Engineer: The target is a bacterial IS5 family transposase, or possibly one domain of it: MSRPLVPDALWAVVEPLLPPEPPKPKGGRPRLSDRAALTGILFVLQSGIPWEMLPQEMGCGCGMTCWRRLRDWQEAGVWDRLQHALLDRLGRRNAIDFRRAALDSASVAGKKGGAQTGPNPTDRGKPGSKRHVLTDANGIPLAVRLTAANVHDSMMLEELVDAVPPIRQSWGRPRKRPSKLHADKAYDHRRCRRALTRRSIQPRIARRGVESSAGLGRHRWVVERTLAWFGQFRRLAVRYERRADIHAAFLTLASAIIAWRFVLRWFC

The starting binder is a nanobody: QLQLVESGGGLVQAGGSLRLSCTASGSLLLAGWFRQGPGKEREFVAVINLSTGKTYYVDSVKGRFTISRDNAKNTLYLQMNSLKSEDTAVYYCAAMSASEPDVEYWGKGTRVTVSS

Backbone model:
Amino acid sequence: MSRPLVPDALWAVVEPLLPPEPPKPKGGRPRLSDRAALTGILFVLQSGIPWEMLPQEMGCGCGMTCWRRLRDWQEAGVWDRLQHALLDRLGRRNAIDFRRAALDSASVAGKKGGAQTGPNPTDRGKPGSKRHVLTDANGIPLAVRLTAANVHDSMMLEELVDAVPPIRQSWGRPRKRPSKLHADKAYDHRRCRRALTRRSIQPRIARRGVESSAGLGRHRWVVERTLAWFGQFRRLAVRYERRADIHAAFLTLASAIIAWRFVLRWFC
Amino acid sequence: QLQLVESGGGLVQAGGSLRLSCTASGSLLLAGWFRQGPGKEREFVAVINLSTGKTYYVDSVKGRFTISRDNAKNTLYLQMNSLKSEDTAVYYCAAMSASEPDVEYWGKGTRVTVSS
Repeated sequence: MSRPLVPDALWAVVEPLLPPEPPKPKGGRPRLSDRAALTGILFVLQSGIPWEMLPQEMGCGCGMTCWRRLRDWQEAGVWDRLQHALLDRLGRRNAIDFRRAALDSASVAGKKGGAQTGPNPTDRGKPGSKRHVLTDANGIPLAVRLTAANVHDSMMLEELVDAVPPIRQSWGRPRKRPSKLHADKAYDHRRCRRALTRRSIQPRIARRGVESSAGLGRHRWVVERTLAWFGQFRRLAVRYERRADIHAAFLTLASAIIAWRFVLRWFC
Repeated sequence: QLQLVESGGGLVQAGGSLRLSCTASGSLLLAGWFRQGPGKEREFVAVINLSTGKTYYVDSVKGRFTISRDNAKNTLYLQMNSLKSEDTAVYYCAAMSASEPDVEYWGKGTRVTVSS
């Protein structure tokens, strides 16, 4: 039929990252397998359906069980470790291009409000959030973060740069710093330039009021492509979750799935 | 499978105008134009993010080129004004499909020649 949502190769990466199954001192029904729960979680992320509409014929149990696994694995740091593990696989094959990174953001409507929502200045003050993404030169997401929509982009540069994990290379020490970081004029602040130079990263931040002659070429296309990929996960097209940690879990998982697609392209 | 068909290329005198078209067989999320001049690498020209409406241009064409879309015809345009001899290139349409977001699609290209 179609490709499984959790192929064996992906499961081999995920399984060792999961916390041990809680004990059942009184017995009872076996709990839903972790692989079935991950399958249900990925289905909801991609399809955008409500948890209660998760099809029973998929064998993923009820949607509330999958929701609790998403929550628990977020609290345990599973999604961050999954992304790091996939980035390490790419780095060992020299598939991550650290010569140039890009930082940008995209807003999402959060009509139900909740933590990390705020008035979106570009959407008549309606409640929303921002997704902040740092990519390599190929558009591989290296770090992602969620904020309220009214947090200015420039406030997140230092956090995003520091959020890049140390990524294993084919040779030498793990790398977490790009050579250059590109960003649009929203990041044109002395604080941002200093944060980069302090980390030995060359700032390539567009200046307000000055036309830049440094063409970004394919890089601008690449970062916009990555932002569009996040928007194709239907659960990320609108923020439905009042809890910021649940939406952030979906965001981090989506980032890992994007990295996984690059792993597949390298093998295929 | 998304198909992209460019048209509108041709020969034009410096200072002239030309409009390139790119018709897509399906819904797009991201679309843009690249070009490859003689003996040069393919370079970015313009992009439109169809989710946000944001556009970006390479500096050498800012103020002269305009990317736009006609959703009813599923067509992307590049209006090229004040053309210069250095704009001579094969122009390629590129897009990301709404139905296949992990795949980049490219047109065959359309030649633009700017005579001095």

Where does it sit?

Analyst: Every structure and outcome here is a prediction, with no binding measurements behind it. Numbering runs sequentially along each chain and follows no antibody scheme.

The nanobody sits on a target helix bearing the aromatic W221 and W229 among the charged R218, R220, E224 and R225. Binder L30, F34, F44, V47 and A94 gather around W221. Binder E104 hydrogen-bonds to that tryptophan and forms salt bridges with R218 and R225. This starting nanobody is the working design until a mutant beats it.

Engineer: What happens with L to S at position 30, N to H at 49 and Y to T at 56?

Analyst: The modelled interface deteriorates. Binder L30 rests against target W221, E224 and R225, while binder N49 and Y56 both hydrogen-bond to E224. The mutant cannot be placed reliably on the target. Lost packing and hydrogen bonds are plausible causes, but no single substitution can be blamed.

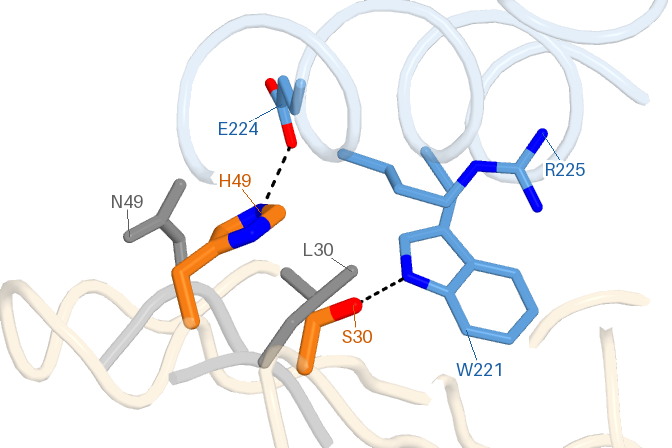
L to S at position 30 and N to H at 49 beside target W221, E224 and R225, with old side chains gray, new ones orange and target residues blue. The close-ups each come from a single predicted structure, whose polar contacts are dashed; the text follows the consensus of the predictions, so the two can differ.

Engineer: And E to S at position 104?

Analyst: That is predicted to be harmful. Serine is short and neutral, so it cannot reproduce the glutamate's salt bridges to target R218 and R225, and it may not reach W221 either. No dependable binding geometry emerges.

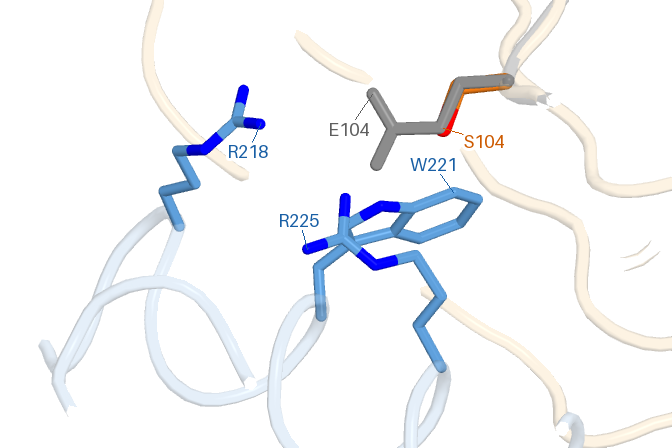
E to S at position 104, overlaid on the earlier pose beside target R218, W221 and R225.

Engineer: What about E to L at position 104?

Analyst: It also underperforms in silico, and its placement is uncertain. Leucine has bulk, but its side chain offers neither charge nor hydrogen bonding. Together with the serine result, this suggests that the target's arginines call for a carboxylate here. E104 stays.

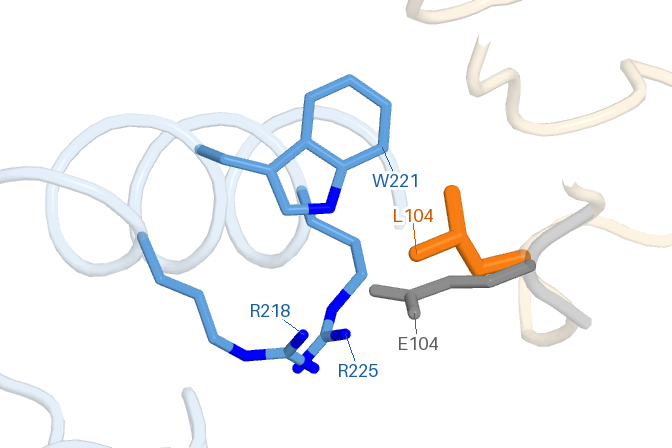
E to L at position 104, overlaid on the earlier pose beside target R218, W221 and R225.

Engineer: How does A to D at position 31 fare?

Analyst: It is computed to be unfavorable. The alanine only grazes target W221, and the mutant has no trustworthy pose, so contacts explain little. There may be a cost to bringing a water-loving carboxylate close to the hydrophobic cluster.

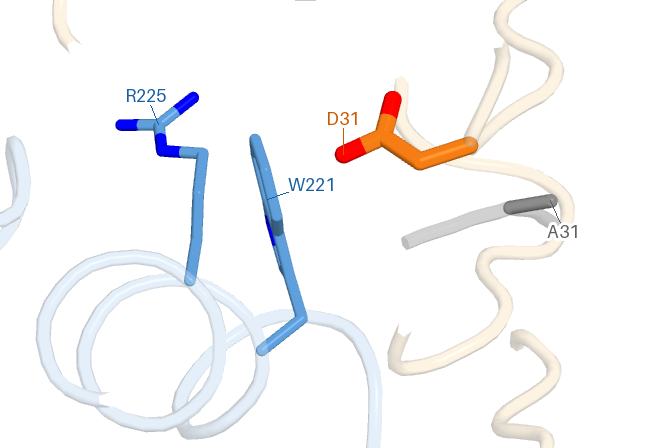
A to D at position 31, with target W221 and R225.

Engineer: And G to K at position 32?

Analyst: This is expected to reduce affinity. The glycine lies at the fringe of target W221, and with lysine the binder finds no convincing placement. A long, charged side chain may simply not fit where there was none.

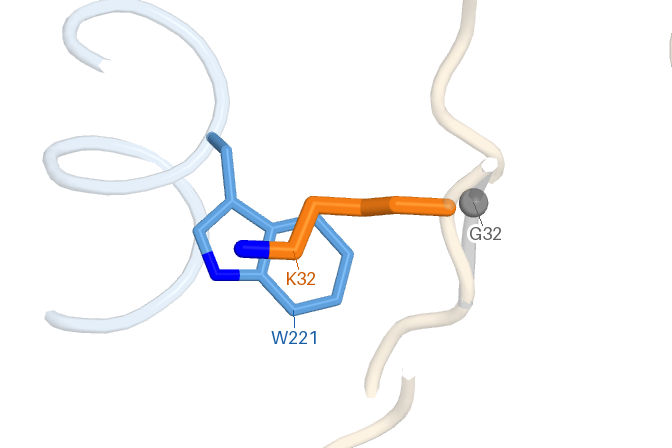
G to K at position 32, overlaid on the earlier pose beside target W221.

Engineer: What does P to F at position 101 do?

Analyst: The modelled interface improves greatly, and this mutant becomes the working design. Proline lies against target W229 and makes a backbone hydrogen bond to it. Phenylalanine gives up that bond but keeps the packing and extends to target I258, R261 and F262. Its ring probably suits this largely hydrophobic surface. Nearby, binder A98 gains a backbone hydrogen bond to target Q232, and binder D102 settles against W229.

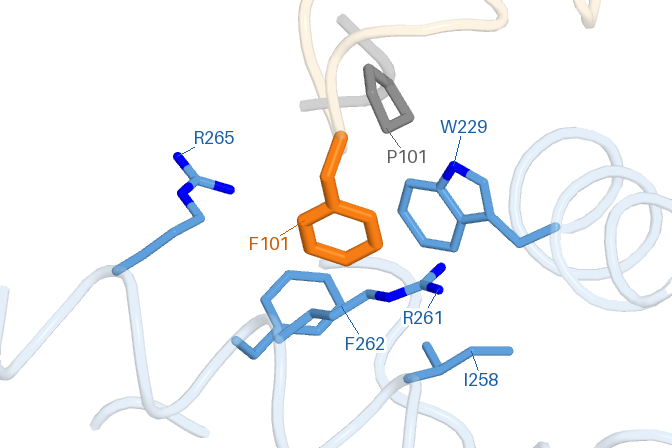
P to F at position 101 near target W229, I258, R261 and F262, with the old binder overlaid on the new pose.

Engineer: What about M to S at position 96?

Analyst: It is predicted to be helpful and is carried forward with F101. In the working design, methionine contacts target W221 and R225, whereas serine touches only R225. Reduced contact does not itself explain a gain, though a small polar residue might ease crowding beside the arginine.

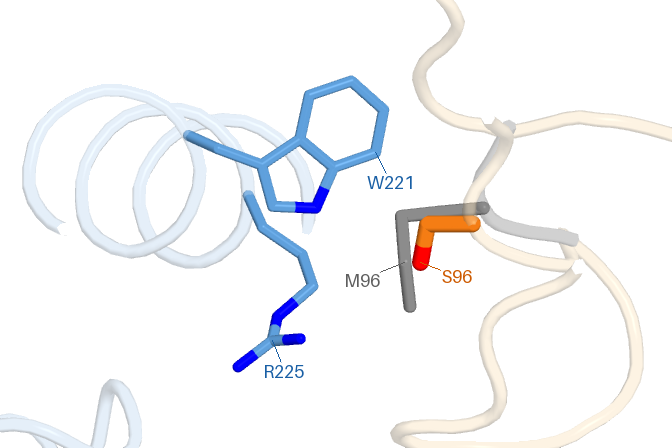
M to S at position 96, with target W221 and R225.

Engineer: Take L to Q at position 29, A to R at 95 and F to R at 101 together.

Analyst: That mutant is computed to be strongly unfavorable, with no reliable bound arrangement. Beforehand, binder L29 covers target A228, W229 and Q232, binder A95 skims W221, and F101 occupies its hydrophobic patch. The substitutions trade nonpolar groups for polar ones and add positive charge near an arginine-rich surface. Either effect could contribute.

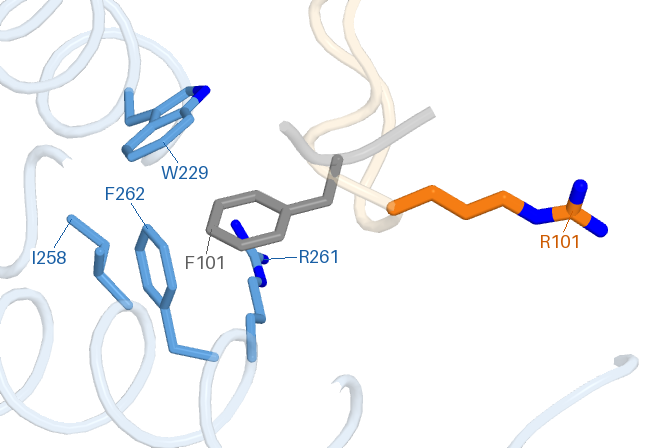
F to R at position 101, with target W229, I258, R261 and F262.

Engineer: And L to W at position 30, G to D at 32 and E to D at 104?

Analyst: These are expected to reduce affinity sharply. All three original residues border target W221, and the mutant's position is too uncertain to assign new contacts. Tryptophan might crowd the helix, D32 might bury a charge, and the shorter acid at 104 might miss an arginine, but their effects cannot be separated.

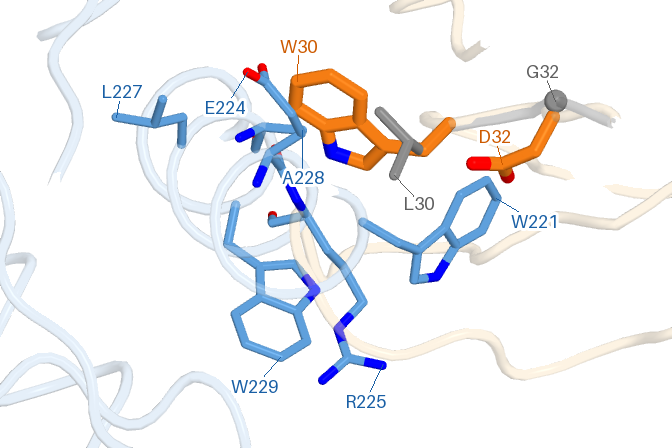
L to W at position 30 and G to D at 32, overlaid on the earlier pose near target W221, E224 and R225.

Engineer: How about L to V at position 29, A to S at 98 and E to D at 104?

Analyst: The modelled interface deteriorates markedly. Valine keeps target A228 and Q232 but loses W229, and position 98 loses its backbone hydrogen bond to Q232. Aspartate holds target W221 and R225 but no longer pairs with R218. Binder D102 also lets go of R225 and W229, and a new hydrogen bond from binder S51 to Q232 does not compensate. Shorter reach at 29 and 104 may be part of the problem.

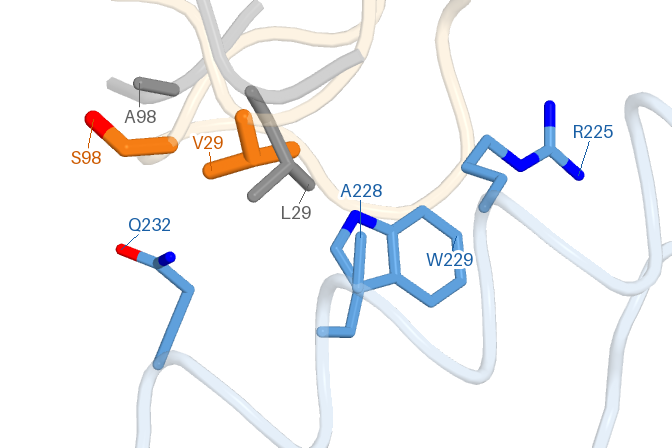
L to V at position 29 and A to S at 98, with target A228, W229 and Q232.

Engineer: What comes of F to P at position 101, D to P at 102 and E to D at 104?

Analyst: The combination underperforms in silico. P101 touches target R261 and R265, leaving the ring's partners W229, I258 and F262. P102 still meets W229 but cannot form the aspartate's salt bridges to target R225 and R265. Position 104 again loses target R218, and binder A98 loses its hydrogen bond. Binder E100 gains a salt bridge to R261, apparently too little to offset all this.

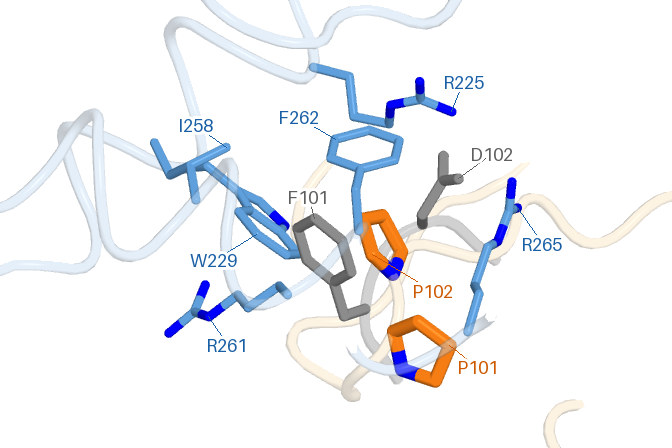
F to P at position 101 and D to P at 102, with target R225, W229, R261, F262 and R265.

Engineer: And D to Y at position 102?

Analyst: It is predicted to be very harmful. Tyrosine still lies against target F262 and R265, but the salt bridges to R225 and R265 vanish, along with the W229 contact and the bond from binder A98 to target Q232. Since this is a lone substitution, it suggests that 102 needs negative charge, even though an aromatic ring suits its neighbor.

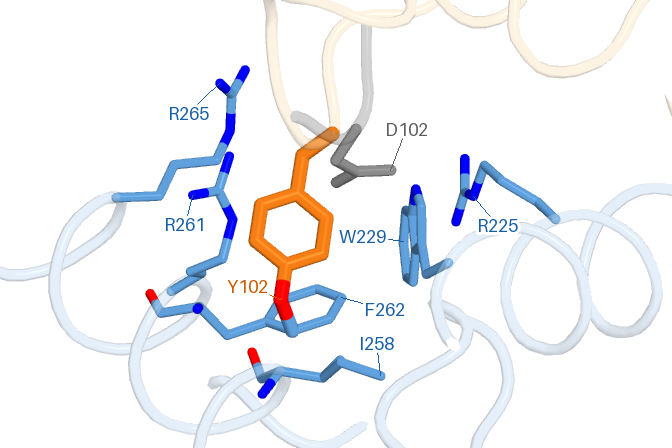
D to Y at position 102, with target R225, W229, F262 and R265.

Engineer: What about K to R at position 54?

Analyst: It is predicted to be harmless, with essentially no change, so the working design keeps lysine. The lysine has no lasting target contact. Arginine forms salt bridges with the target's D104 and E224 and hydrogen-bonds to the backbone of target S105. It also approaches target R220, so repulsion and the cost of shedding water may cancel those gains.

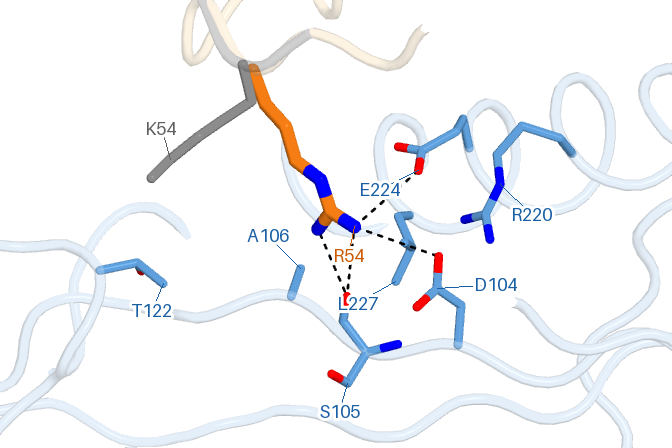
K to R at position 54, with target D104, S105, R220 and E224.

Engineer: How do V to H at position 47, S to F at 96 and F to L at 101 fare?

Analyst: They underperform in silico by a wide margin. Histidine keeps valine's contact with target W221 and adds E224, F96 touches W221 as well as R225, and leucine loses target I258. Elsewhere, binder F44 parts from target R220, binder A98 loses its bond to Q232, and binder E104 stops packing against W221. Extra bulk around that tryptophan may displace neighbors, although the smaller residue at 101 could matter too.

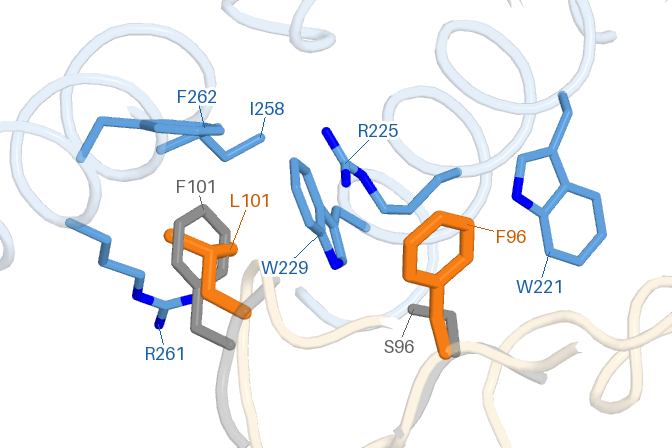
S to F at position 96 and F to L at 101, with target W221, R225, W229, I258 and F262.

Engineer: And L to W at position 50, K to R at 54 and Y to R at 56?

Analyst: This mutant outperforms the working design in silico, and all three substitutions are kept. Neither residue at 50 makes a steady target contact. R54 again engages target D104, S105 and E224, and also touches A106. Y56 by now only rests on target R220, whereas R56 keeps that contact and adds a salt bridge to E224. Both arginines sit near the like charge of R220. Because R54 alone changes little, the gain presumably involves R56, W50 or their interplay with it.

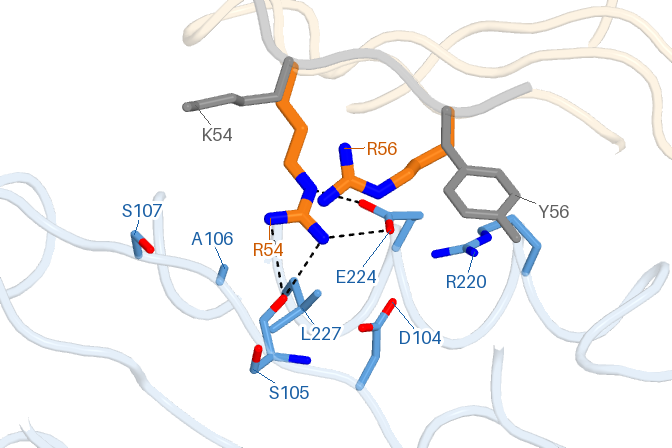
K to R at position 54 and Y to R at 56, with target D104, S105, A106, R220 and E224.

Engineer: Which design comes out best overall?

Analyst: That one, carrying W50, R54, R56, S96 and F101. Its modelled interface improves greatly on the start and is predicted with confidence: QLQLVESGGGLVQAGGSLRLSCTASGSLLLAGWFRQGPGKEREFVAVINWSTGRTRYVDSVKGRFTISRDNAKNTLYLQMNSLKSEDTAVYYCAASSASEFDVEYWGKGTRVTVSS

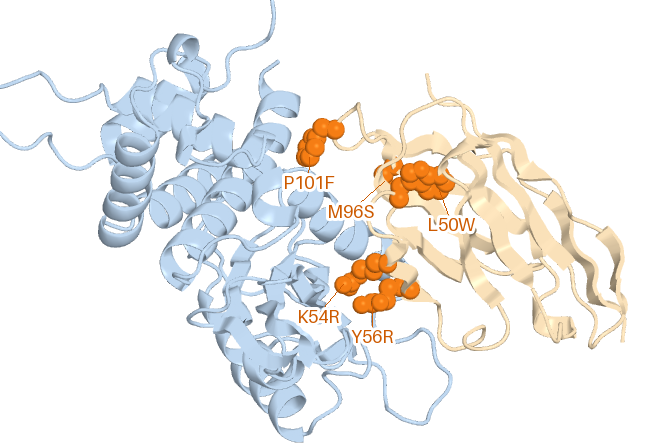
The whole final complex, with the target pale blue, the binder pale orange and side chains that differ from the start as orange spheres.

Engineer: So what does this target want from a binder?

Analyst: The predictions favor hydrophobic packing flanked by matched charges. Binder L30, F34, V47 and A94 surround target W221, binder L29 reaches W229, and an aromatic ring at 101 covers target W229, I258 and F262. Aspartate at binder 102 and glutamate at 104 suit the basic surface around target R225 and R265. Arginines at 54 and 56 face target E224, though their benefit appears only as a set with W50.

The predictions also favor small residues at binder 31, 32 and 96. They argue against putting charge at 31 or 32 and against removing the acids at 102 and 104. Less certainly, since the evidence comes from combined substitutions, they discourage shortening L29 or E104 and replacing the ring at 101.